The starting design is an antibody Fv modelled against a thioredoxin fold domain-containing protein from Chitinophagaceae. All structures and binding effects here are computed predictions, not experimental results.

Target: MAAAKILKKPLMLDFTGINCVNCREFESKIWVNGEVMKRMKNDFVVASLFCDYDDEELPDTEKFYSDLLGAKVETVGDKNEHFQQKLIRASGQPNYVFINTDEKLLAPQGYGYDATKGPQDFIDNLEKVKAAFLK

Starting design: VH: EVQLVQSGAEVKKPGSSVKVSCKASGYTFTRFAMHWVRQAPGQGLEWIGYINPSKGTTKYAQKFQGRVTLTSDKSTSTAYMELSSLRSEDTAVYYCARITPGGIPLDVWGQGTTVTVSS VL: DIQMTQSPSSLSASVGDRVTITCRASEHSATLFSWYQQKPGKVPKLLIYNLFSLLEGVPSRFSGSGSGTDFTLTISSLQPEDVATYYCQHIYGTSRTFGQGTRLEIK

Modelled complex:
């Protein structure tokens, strides 16, 4: 968050998982493209949020019951999963969510895994988000 | 300041056991999993296993299954690794290492404990 | 457990050279990779996590890439202080498996 405000760049929230096969597949097909990687590195602040990361507990003061998840949020993974639901009301990873420096959505829905889409589809989405950020 | 301080060097005979301690400070011990890694002289790094101090859950690399026991003591913020049925091949430096906050790789390492197994 | 094969096992290069070290996992899986540097007599130090992410303070000449079962660490312009052994680490859930290491030396 702080880096995004200082650099005046949109955030790309990469909701992902340690044990997420589709996440690795997306990365191997899409992220390896030079034009995708160039845009991700230069035009966005990217944060990977692992939704199955349960080896780190939240402080007791940050633990709570999530109506969105229908479960208690106790770990960093739970917090990330709750955040994904809060932003786009969708479960499942990978999911790329784009927000501005005020944490407002730059696209109404997340960009999820779709085996029929390729690098250019993702590039088009990134350019659309960049245009929305400048408005 | 986050620190992991390990117990001193050990010299052991084949067939015996060793128990290495790793005292954590500068962070909330029960919030982060602790991993153990060893390195034989002139060799690479070898993952041994992990413990979650909050839940007491453990996982061991297949090579060490049955010979290693990882424990922790919440009241002293100390993790322990016990390796039994020692052989000369177990001669190595043993490290404890903590996971990265909000991340997954190991970012803080203990200074290492040299265990020498010889007759 | 997944086996990690790191190549080359040792490498000698000149200052300014582009250096590439590779790791191959025995199976395709939902696996994350990290890279560690260990200088002689020191504890291992994390360089790159989650394939591409440089740890704060790591020089930009280091980069990671790869997918599936094949992963690489690249040093774009080798410097004298990069003399070390480099380890890849596969991460699956809480389990970690290291490659056998690549010893990097300056000619």
């Amino acid at each position: 968050m702080a880096a995004a405000k200082i650099l005046k760049k949109p955030l790309m929230l990469d909701f992902t998982g340690i044990n997420c096969v589709n996440c690795r597949e997306f990365e191997s097909k899409i992220w390896v493209n030079g034009e995708v990687m160039k845009r991700m590195k230069n035009d966005f602040v990217v944060a990977s949020l692992f939704c199955d990361y349960d080896d780190e507990e939240l402080p007791d003061t940050e633990k709570f019951y999530s109506d969105l998840l229908g479960a208690k949020v106790e770990t960093v993974g739970d917090k990330n999963e709750h955040f994904q639901q809060k932003l786009i009301r969708a479960s499942g990873q990978p999911n790329y969510v784009f927000i501005n420096t005020d944490e407002k959505l730059l696209a109404p829905q997340g960009y999820g895994y779709d085996a029929t889409k390729g690098p250019q589809d993702f590039i088009d989405n990134l350019e659309k988000v960049k245009a929305a950020f400048l408005k | 300041e986050v620190q992991l301080v390990q117990s001193g060097a050990e010299v052991k005979k084949p067939g015996s056991s060793v128990k290495v301690s790793c005292k954590a400070s500068g962070y909330t011990f029960t919030r982060f999993a602790m991993h153990w890694v060893r390195q034989a002289p002139g060799q690479g790094l070898e993952w041994i296993g992990y413990i979650n101090p909050s839940k007491g859950t453990t996982k061991y690399a297949q090579k060490f299954q049955g010979r290693v026991t990882l424990t922790s003591d919440k009241s002293t913020s100390t993790a322990y690794m016990e390796l039994s049925s020692l052989r000369s091949e177990d001669t190595a430096v043993y490290y404890c290492a903590r996971i990265t906050p909000g991340g997954i790789p190991l970012d803080v390492w203990g200074q290492g404990t040299t265990v020498t197994v010889s007759s | 457990d997944i086996q990690m094969t790191q190549s080359p096992s040792s490498l000698s290069a000149s200052v300014g050279d582009r250096v590439t070290i590779t790791c191959r996992a025995s199976e395709h899986s939902a696996t994350l990779f990290s890279w560690y540097q260990q200088k002689p007599g020191k504890v291992p130090k994390l360089l790159i996590y989650n394939l591409f992410s440089l740890l704060e303070g790591v020089p930009s000449r280091f980069s990671g890439s790869g997918s599936g079962t094949d992963f690489t660490l690249t040093i774009s312009s080798l410097q004298p202080e990069d003399v070390a052994t480099y380890y890849c680490q596969h991460i699956y859930g809480t389990s970690r498996t290291f490659g056998q290491g690549t010893r990097l030396e300056i000619k």

Numbering runs sequentially along each chain, without an antibody scheme. Binder residues always carry VH or VL; all others belong to the target.

VH sits against an acidic target loop, Asp52 to Glu57, while its CDR-H3 also reaches Ile18 and Phe50. VL shares that hydrophobic patch and extends onto a helical surface around Trp31 and Met37.

## Candidate 1: VH 31 and 102

The edits are VH Arg31→Asn and VH Gly102→Ala. The arginine forms a salt bridge with Glu56, hydrogen-bonds to the Glu57 backbone and rests against Pro59. The glycine backbone hydrogen-bonds to Glu56.

Of the two, the starting design is by far the better predicted binder, so it remains the running best. The variant cannot be placed reliably, and neither edit can be blamed alone.

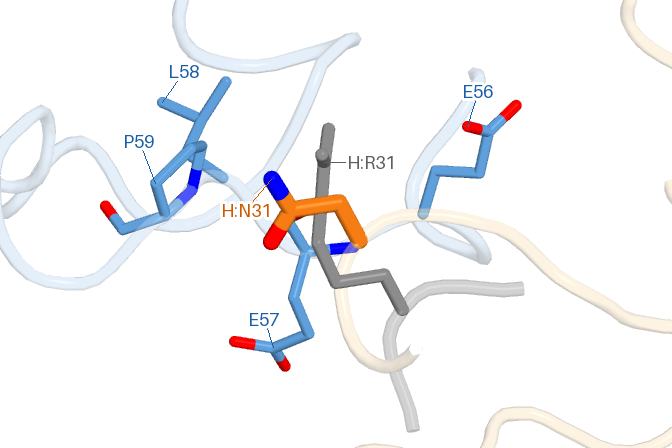
VH Arg31→Asn near Glu56, Glu57, Leu58 and Pro59, with the old side chain gray, the new one orange and target residues blue. Here and below, any dashes link polar atoms that lie close in one sampled model; the text goes by what most predictions agree on, which may be fewer bonds.

## Candidate 2: VH 99 and VL 30

VH Ile99→Thr changes a CDR-H3 residue lying against Tyr53 and Asp55, and VL Ala30→Leu changes a CDR-L1 residue that grazes Arg24.

This sequence is predicted to bind more tightly, and both edits carry forward. The threonine hydrogen-bonds to Tyr53, the leucine still only grazes Arg24, and VH Lys55 loses its salt bridge with Glu57. A small polar group may suit the acidic loop better, though its effect is not isolated.

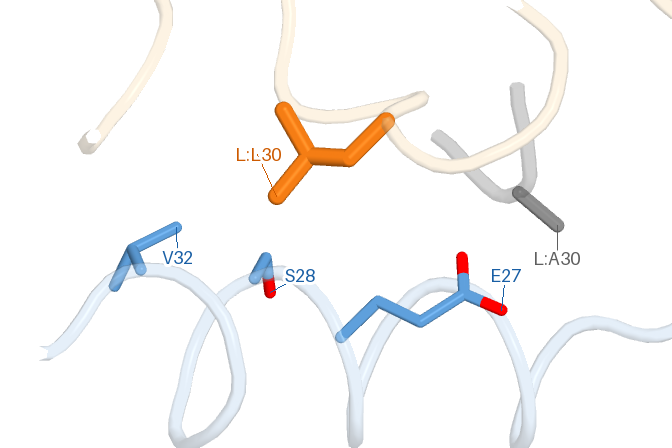
VL Ala30→Leu near Glu27, Ser28 and Val32, with the old binder overlaid on the new pose.

## Candidate 3: VH 31

VH Arg31→Trp replaces the CDR-H1 arginine that contacts Glu56, Glu57 and Pro59.

Here's what it does: it sharply lowers predicted affinity, and the edit is dropped. No dependable binding geometry emerges. Tryptophan cannot form a salt bridge, which suggests that bulk is no substitute for charge here.

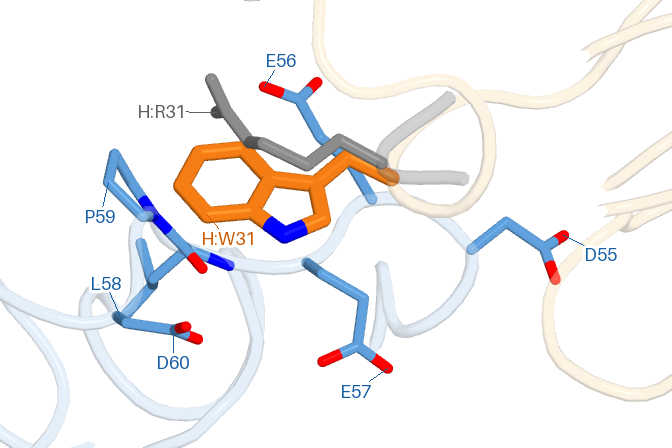
VH Arg31→Trp overlaid on the earlier pose, beside Asp55 through Asp60.

## Candidate 4: VH 31 and 101

VH Arg31→Ser shortens the same Glu56 partner, while VH Pro101→Tyr enlarges a CDR-H3 residue that only brushes Glu56.

The predicted verdict is a badly impaired binder, so neither edit stays. Its placement is uncertain. Asparagine, tryptophan and serine at VH 31 all accompany large losses, making the missing arginine the likely common cause.

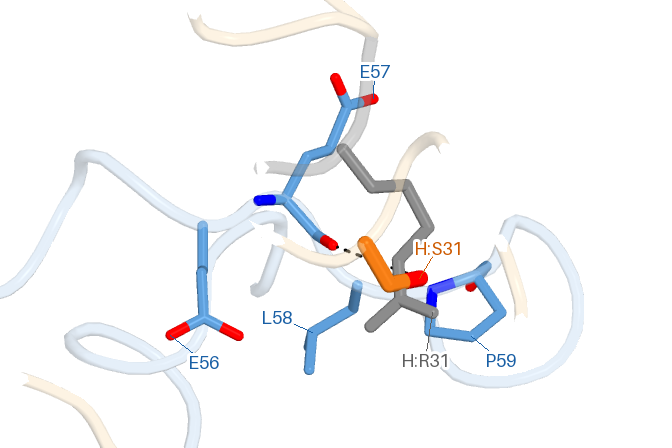
VH Arg31→Ser beside Glu56, Glu57, Leu58 and Pro59.

## Candidate 5: VH 52 and 101

VH Asn52→Arg replaces a CDR-H2 hydrogen-bond partner of Asp55, and VH Pro101→His replaces the proline at the edge of Glu56.

Predicted binding trails that of the running best, which stands. The arginine lies against Asp54, hydrogen-bonds to its backbone and forms a salt bridge with Glu57; the histidine stays peripheral. VH Ala33 and VH Ser54 gain hydrogen bonds, but VH Tyr50 loses its hold on Asp55. Rearranging the contacts around Asp55 may cost more than the new ones repay.

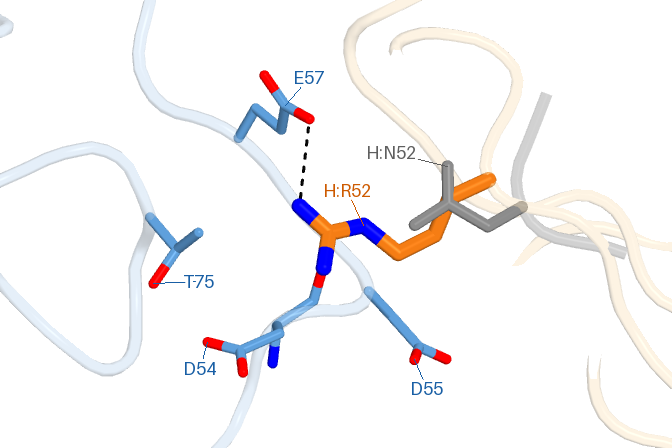
VH Asn52→Arg with Asp54, Asp55, Glu57 and Thr75.

## Candidate 6: VH 54 and VL 94

The edits are VH Ser54→Lys in CDR-H2 and VL Thr94→Arg in CDR-L3. The serine scarcely reaches Glu57, and the threonine only skims Asp55.

According to the prediction, the pair makes the binder better at holding the target, and both edits are kept. The lysine forms a salt bridge with Glu57, despite sitting near the like charge of Lys63. The arginine pairs with Asp55, hydrogen-bonds to the Asp52 backbone and leans on Ile18. Long, positive side chains plausibly reach acidic groups that the short ones could not engage.

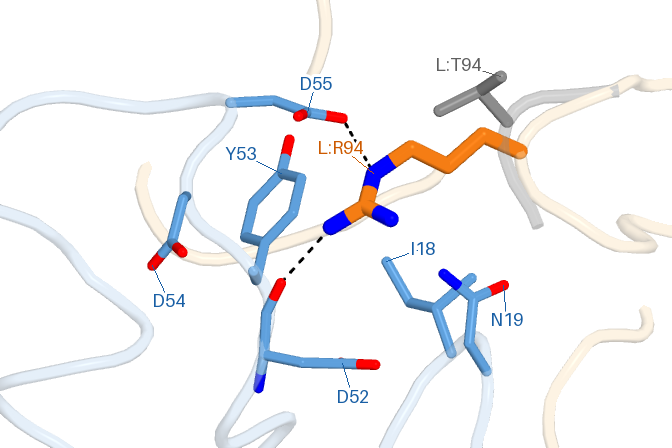
VL Thr94→Arg with Ile18, Asn19 and Asp52 through Asp55.

## Candidate 7: VH 102 and 104

VH Gly102→Lys and VH Ile104→Val both alter CDR-H3. The glycine backbone bonds to Glu56, and the isoleucine nestles against Ile18, Phe50 and Tyr53.

Between this variant and the running best, the prediction strongly prefers the running best. The variant has no trustworthy pose. Even near an acidic loop, lysine may not fit where glycine does, and valine may also cover the hydrophobic patch less well.

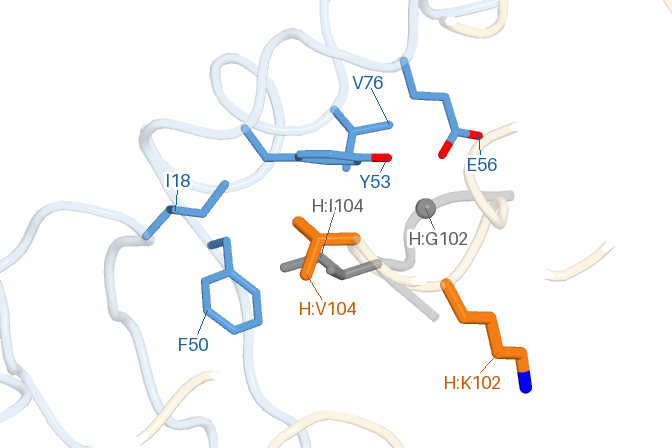
VH Ile104→Val and VH Gly102→Lys with Ile18, Phe50, Tyr53, Glu56 and Val76.

## Candidate 8: VH 102 and VL 31

VH Gly102→Asp changes the same Glu56 partner. VL Thr31→Val changes a CDR-L1 residue that hydrogen-bonds to Glu27 and touches Trp31.

This sequence is expected to bind far more loosely and is set aside. With no reliable complex to inspect, the reasons are guesses: aspartate could repel Glu56, and valine lacks threonine's hydroxyl. Alanine, lysine and aspartate at VH 102 all accompany large losses, hinting that glycine's size or flexibility matters, although none is tested alone.

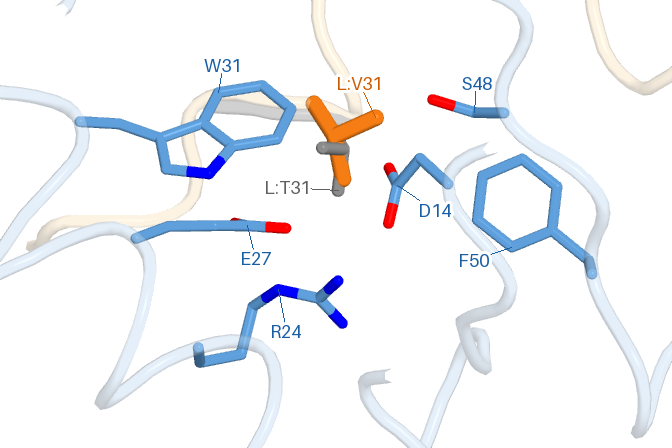
VL Thr31→Val with Asp14, Arg24, Glu27, Trp31, Ser48 and Phe50.

## Candidate 9: VL 52 and 94

VL Phe52→Val replaces a CDR-L2 ring resting on Met37, Met40 and Val46. VL Arg94→Tyr replaces the arginine that engages Ile18, Asp52 and Asp55.

Together they lower modelled affinity, so the running best stays. Valine reaches only Met37. Tyrosine touches Ile18 and Asp55 but gives up the salt bridge and the hydrogen bond to Asp52. Either loss could explain the drop, which new contacts from VL Leu30 and VL Gly93 do not offset.

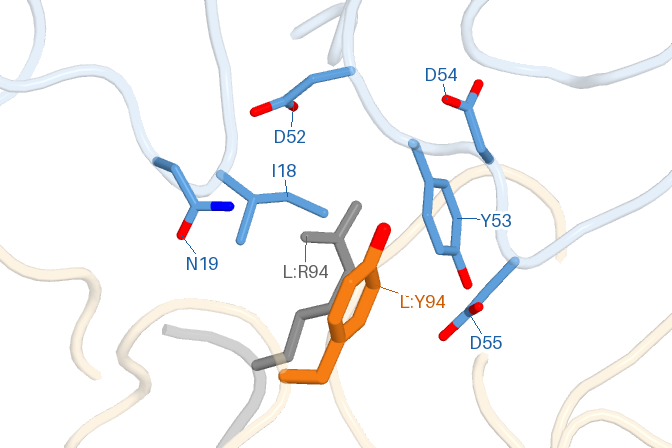
VL Arg94→Tyr with Ile18, Asn19 and Asp52 through Asp55.

## Candidate 10: VH 32 and VL 30

The edits are VH Phe32→Val, where the CDR-H1 ring lies against Glu56, and VL Leu30→Glu, where the leucine now contacts Trp31.

The computed verdict is a much weaker binder, and both edits are discarded. No pose is dependable enough to explain why. Lost packing at either site is plausible, as is repulsion between the new glutamate and Glu27.

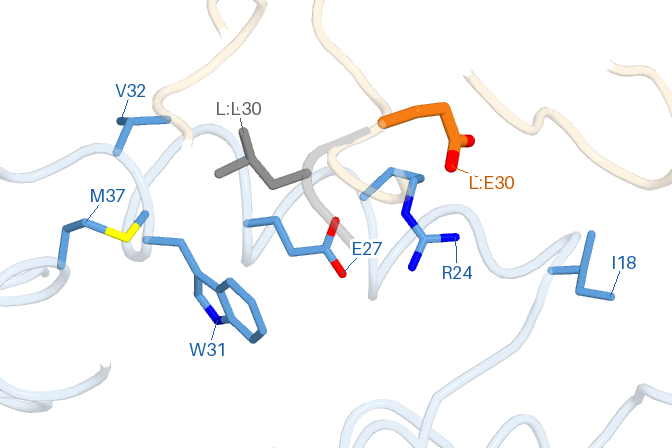
VL Leu30→Glu overlaid on the earlier pose, near Arg24, Glu27, Trp31 and Val32.

## Candidate 11: VH 101 and VL 53

VH Pro101→Asp replaces the proline skirting Glu56, and VL Ser53→Leu replaces a CDR-L2 serine without a consistent target contact.

Predicted binding falls short of the running best, so neither is kept. The aspartate puts negative charge near Glu56, a likely penalty, while the leucine merely brushes Val46. VL Asn50 gains a hydrogen bond to Ser48, but VH Arg31 loses contact with Leu58, as does VL Arg94 with Ile18.

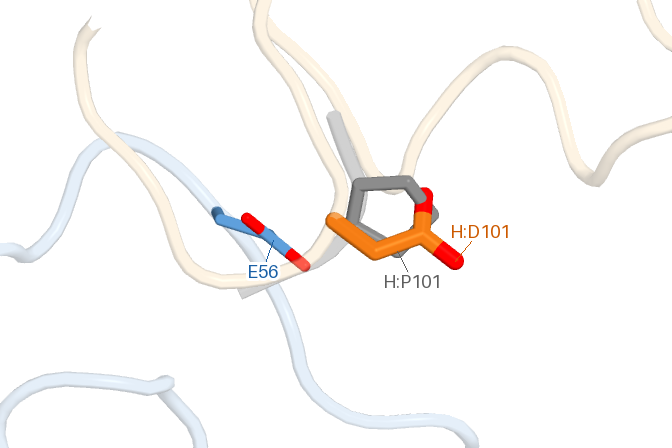
VH Pro101→Asp beside Glu56.

## Candidate 12: VH 103

VH Gly103→Gln adds a side chain to a CDR-H3 residue whose backbone hydrogen-bonds to Tyr53.

The prediction has this binder holding the target better, and it becomes the running best. Glutamine keeps the Tyr53 bond and adds one to the backbone of Ser48, in a target strand. This lone edit earns the credit, probably through that added hydrogen bond.

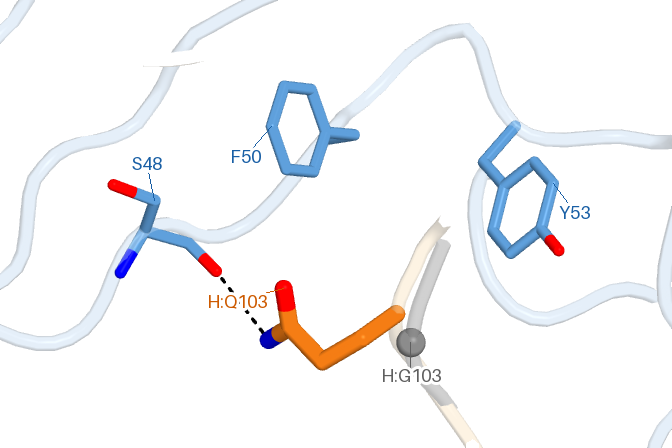
VH Gly103→Gln with Ser48, Phe50 and Tyr53.

## Candidate 13: VL 55 and 93

The edits are VL Leu55→Glu in CDR-L2 and VL Gly93→Glu in CDR-L3. The leucine has no lasting target contact, and the glycine only skims Asn19.

Neither the variant nor the running best is clearly the better predicted binder, so nothing changes. Both glutamates stay peripheral, which may be why their charge is tolerated. VL Arg94 gains a hydrogen bond to Asn19 without evident benefit.

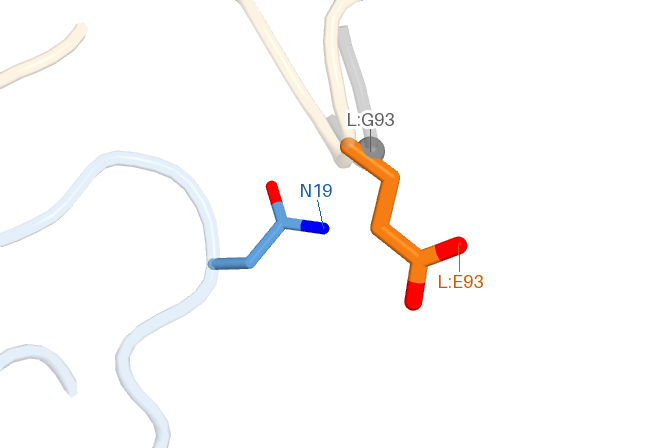
VL Gly93→Glu beside Asn19.

## Candidate 14: VH 30 and VL 28

VH Thr30→Ala changes a CDR-H1 residue grazing Glu57, and VL His28→Gln changes a CDR-L1 residue resting against Ser28.

This sequence is predicted to bind about as tightly, and the running best is retained. Both new residues reproduce the old contacts, suggesting that neither contact depends much on the original side chain.

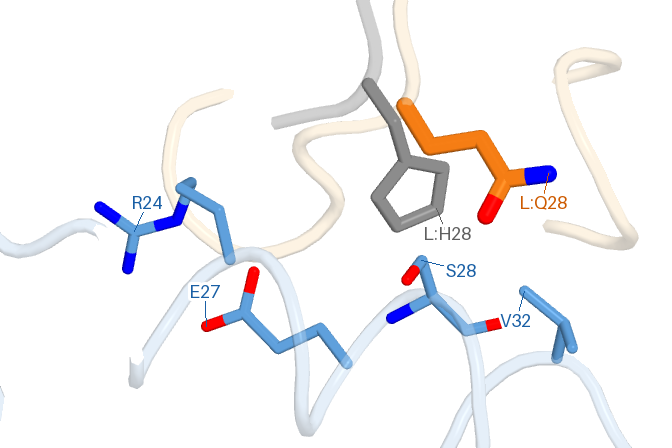
VL His28→Gln with Arg24, Glu27, Ser28 and Val32.

## Candidate 15: VH 103 and VL 94

VH Gln103→Gly reverts the residue bonded to Ser48 and Tyr53. VL Arg94→Ser replaces an arginine that now forms salt bridges with Asp54 and Asp55, besides contacting Ile18 and Asp52.

The effect is a steep fall in predicted affinity, and the edits are dropped. Glycine keeps only the Tyr53 bond, and serine just brushes Asn19. The reversion presumably surrenders the gain from candidate 12, and the larger size of this loss suggests that the arginine matters too.

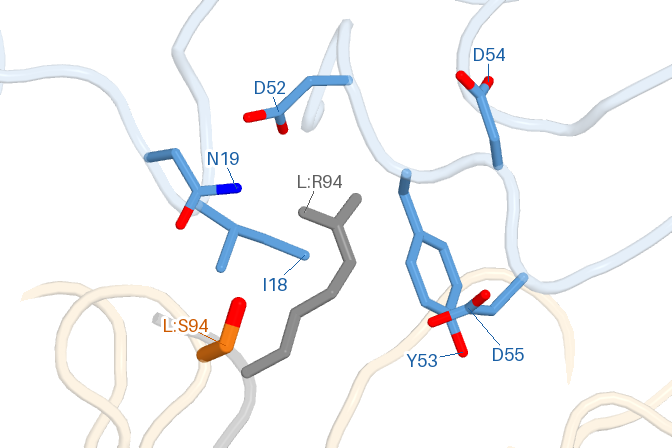
VL Arg94→Ser with Ile18, Asn19 and Asp52 through Asp55.

## The resulting design

The overall best is candidate 12, predicted to bind far better than the start, with a confidently modelled interface. It carries VH Ser54→Lys, VH Ile99→Thr, VH Gly103→Gln, VL Ala30→Leu and VL Thr94→Arg.

Final design: VH: EVQLVQSGAEVKKPGSSVKVSCKASGYTFTRFAMHWVRQAPGQGLEWIGYINPKKGTTKYAQKFQGRVTLTSDKSTSTAYMELSSLRSEDTAVYYCARTTPGQIPLDVWGQGTTVTVSS VL: DIQMTQSPSSLSASVGDRVTITCRASEHSLTLFSWYQQKPGKVPKLLIYNLFSLLEGVPSRFSGSGSGTDFTLTISSLQPEDVATYYCQHIYGRSRTFGQGTRLEIK

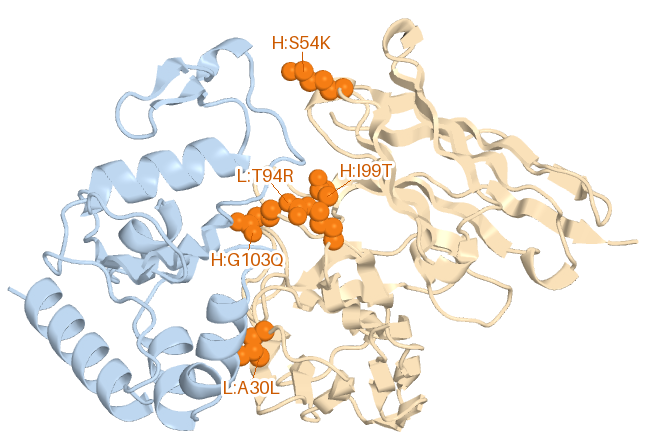
The final complex, with the target pale blue, the binder pale orange and side chains that differ from the start as orange spheres.

The predictions favor long, positive side chains along the target's acidic loop: VH Arg31 at Glu56, VH Lys54 at Glu57, and VL Arg94 at Asp54 and Asp55. In CDR-H3 they favor glycine at VH 102 and a glutamine at VH 103 that reaches the Ser48 backbone.

The preferred design also keeps hydrophobic bulk at VH Phe32, at VH Ile104 over Ile18 and Phe50, at VL Leu30 against Trp31, and at VL Phe52 by Met37 and Met40, with VL Thr31 hydrogen-bonding to Glu27. Support for most of these positions comes from paired edits; only VH Arg31 and VH Gln103 are isolated.

The predictions argue against replacing the anchoring arginines, shrinking the hydrophobic contacts or putting acidic residues beside Glu56. They also do not reward positive charge everywhere: candidates adding it at VH 52 or VH 102 lose ground, so placement appears to matter as well as charge.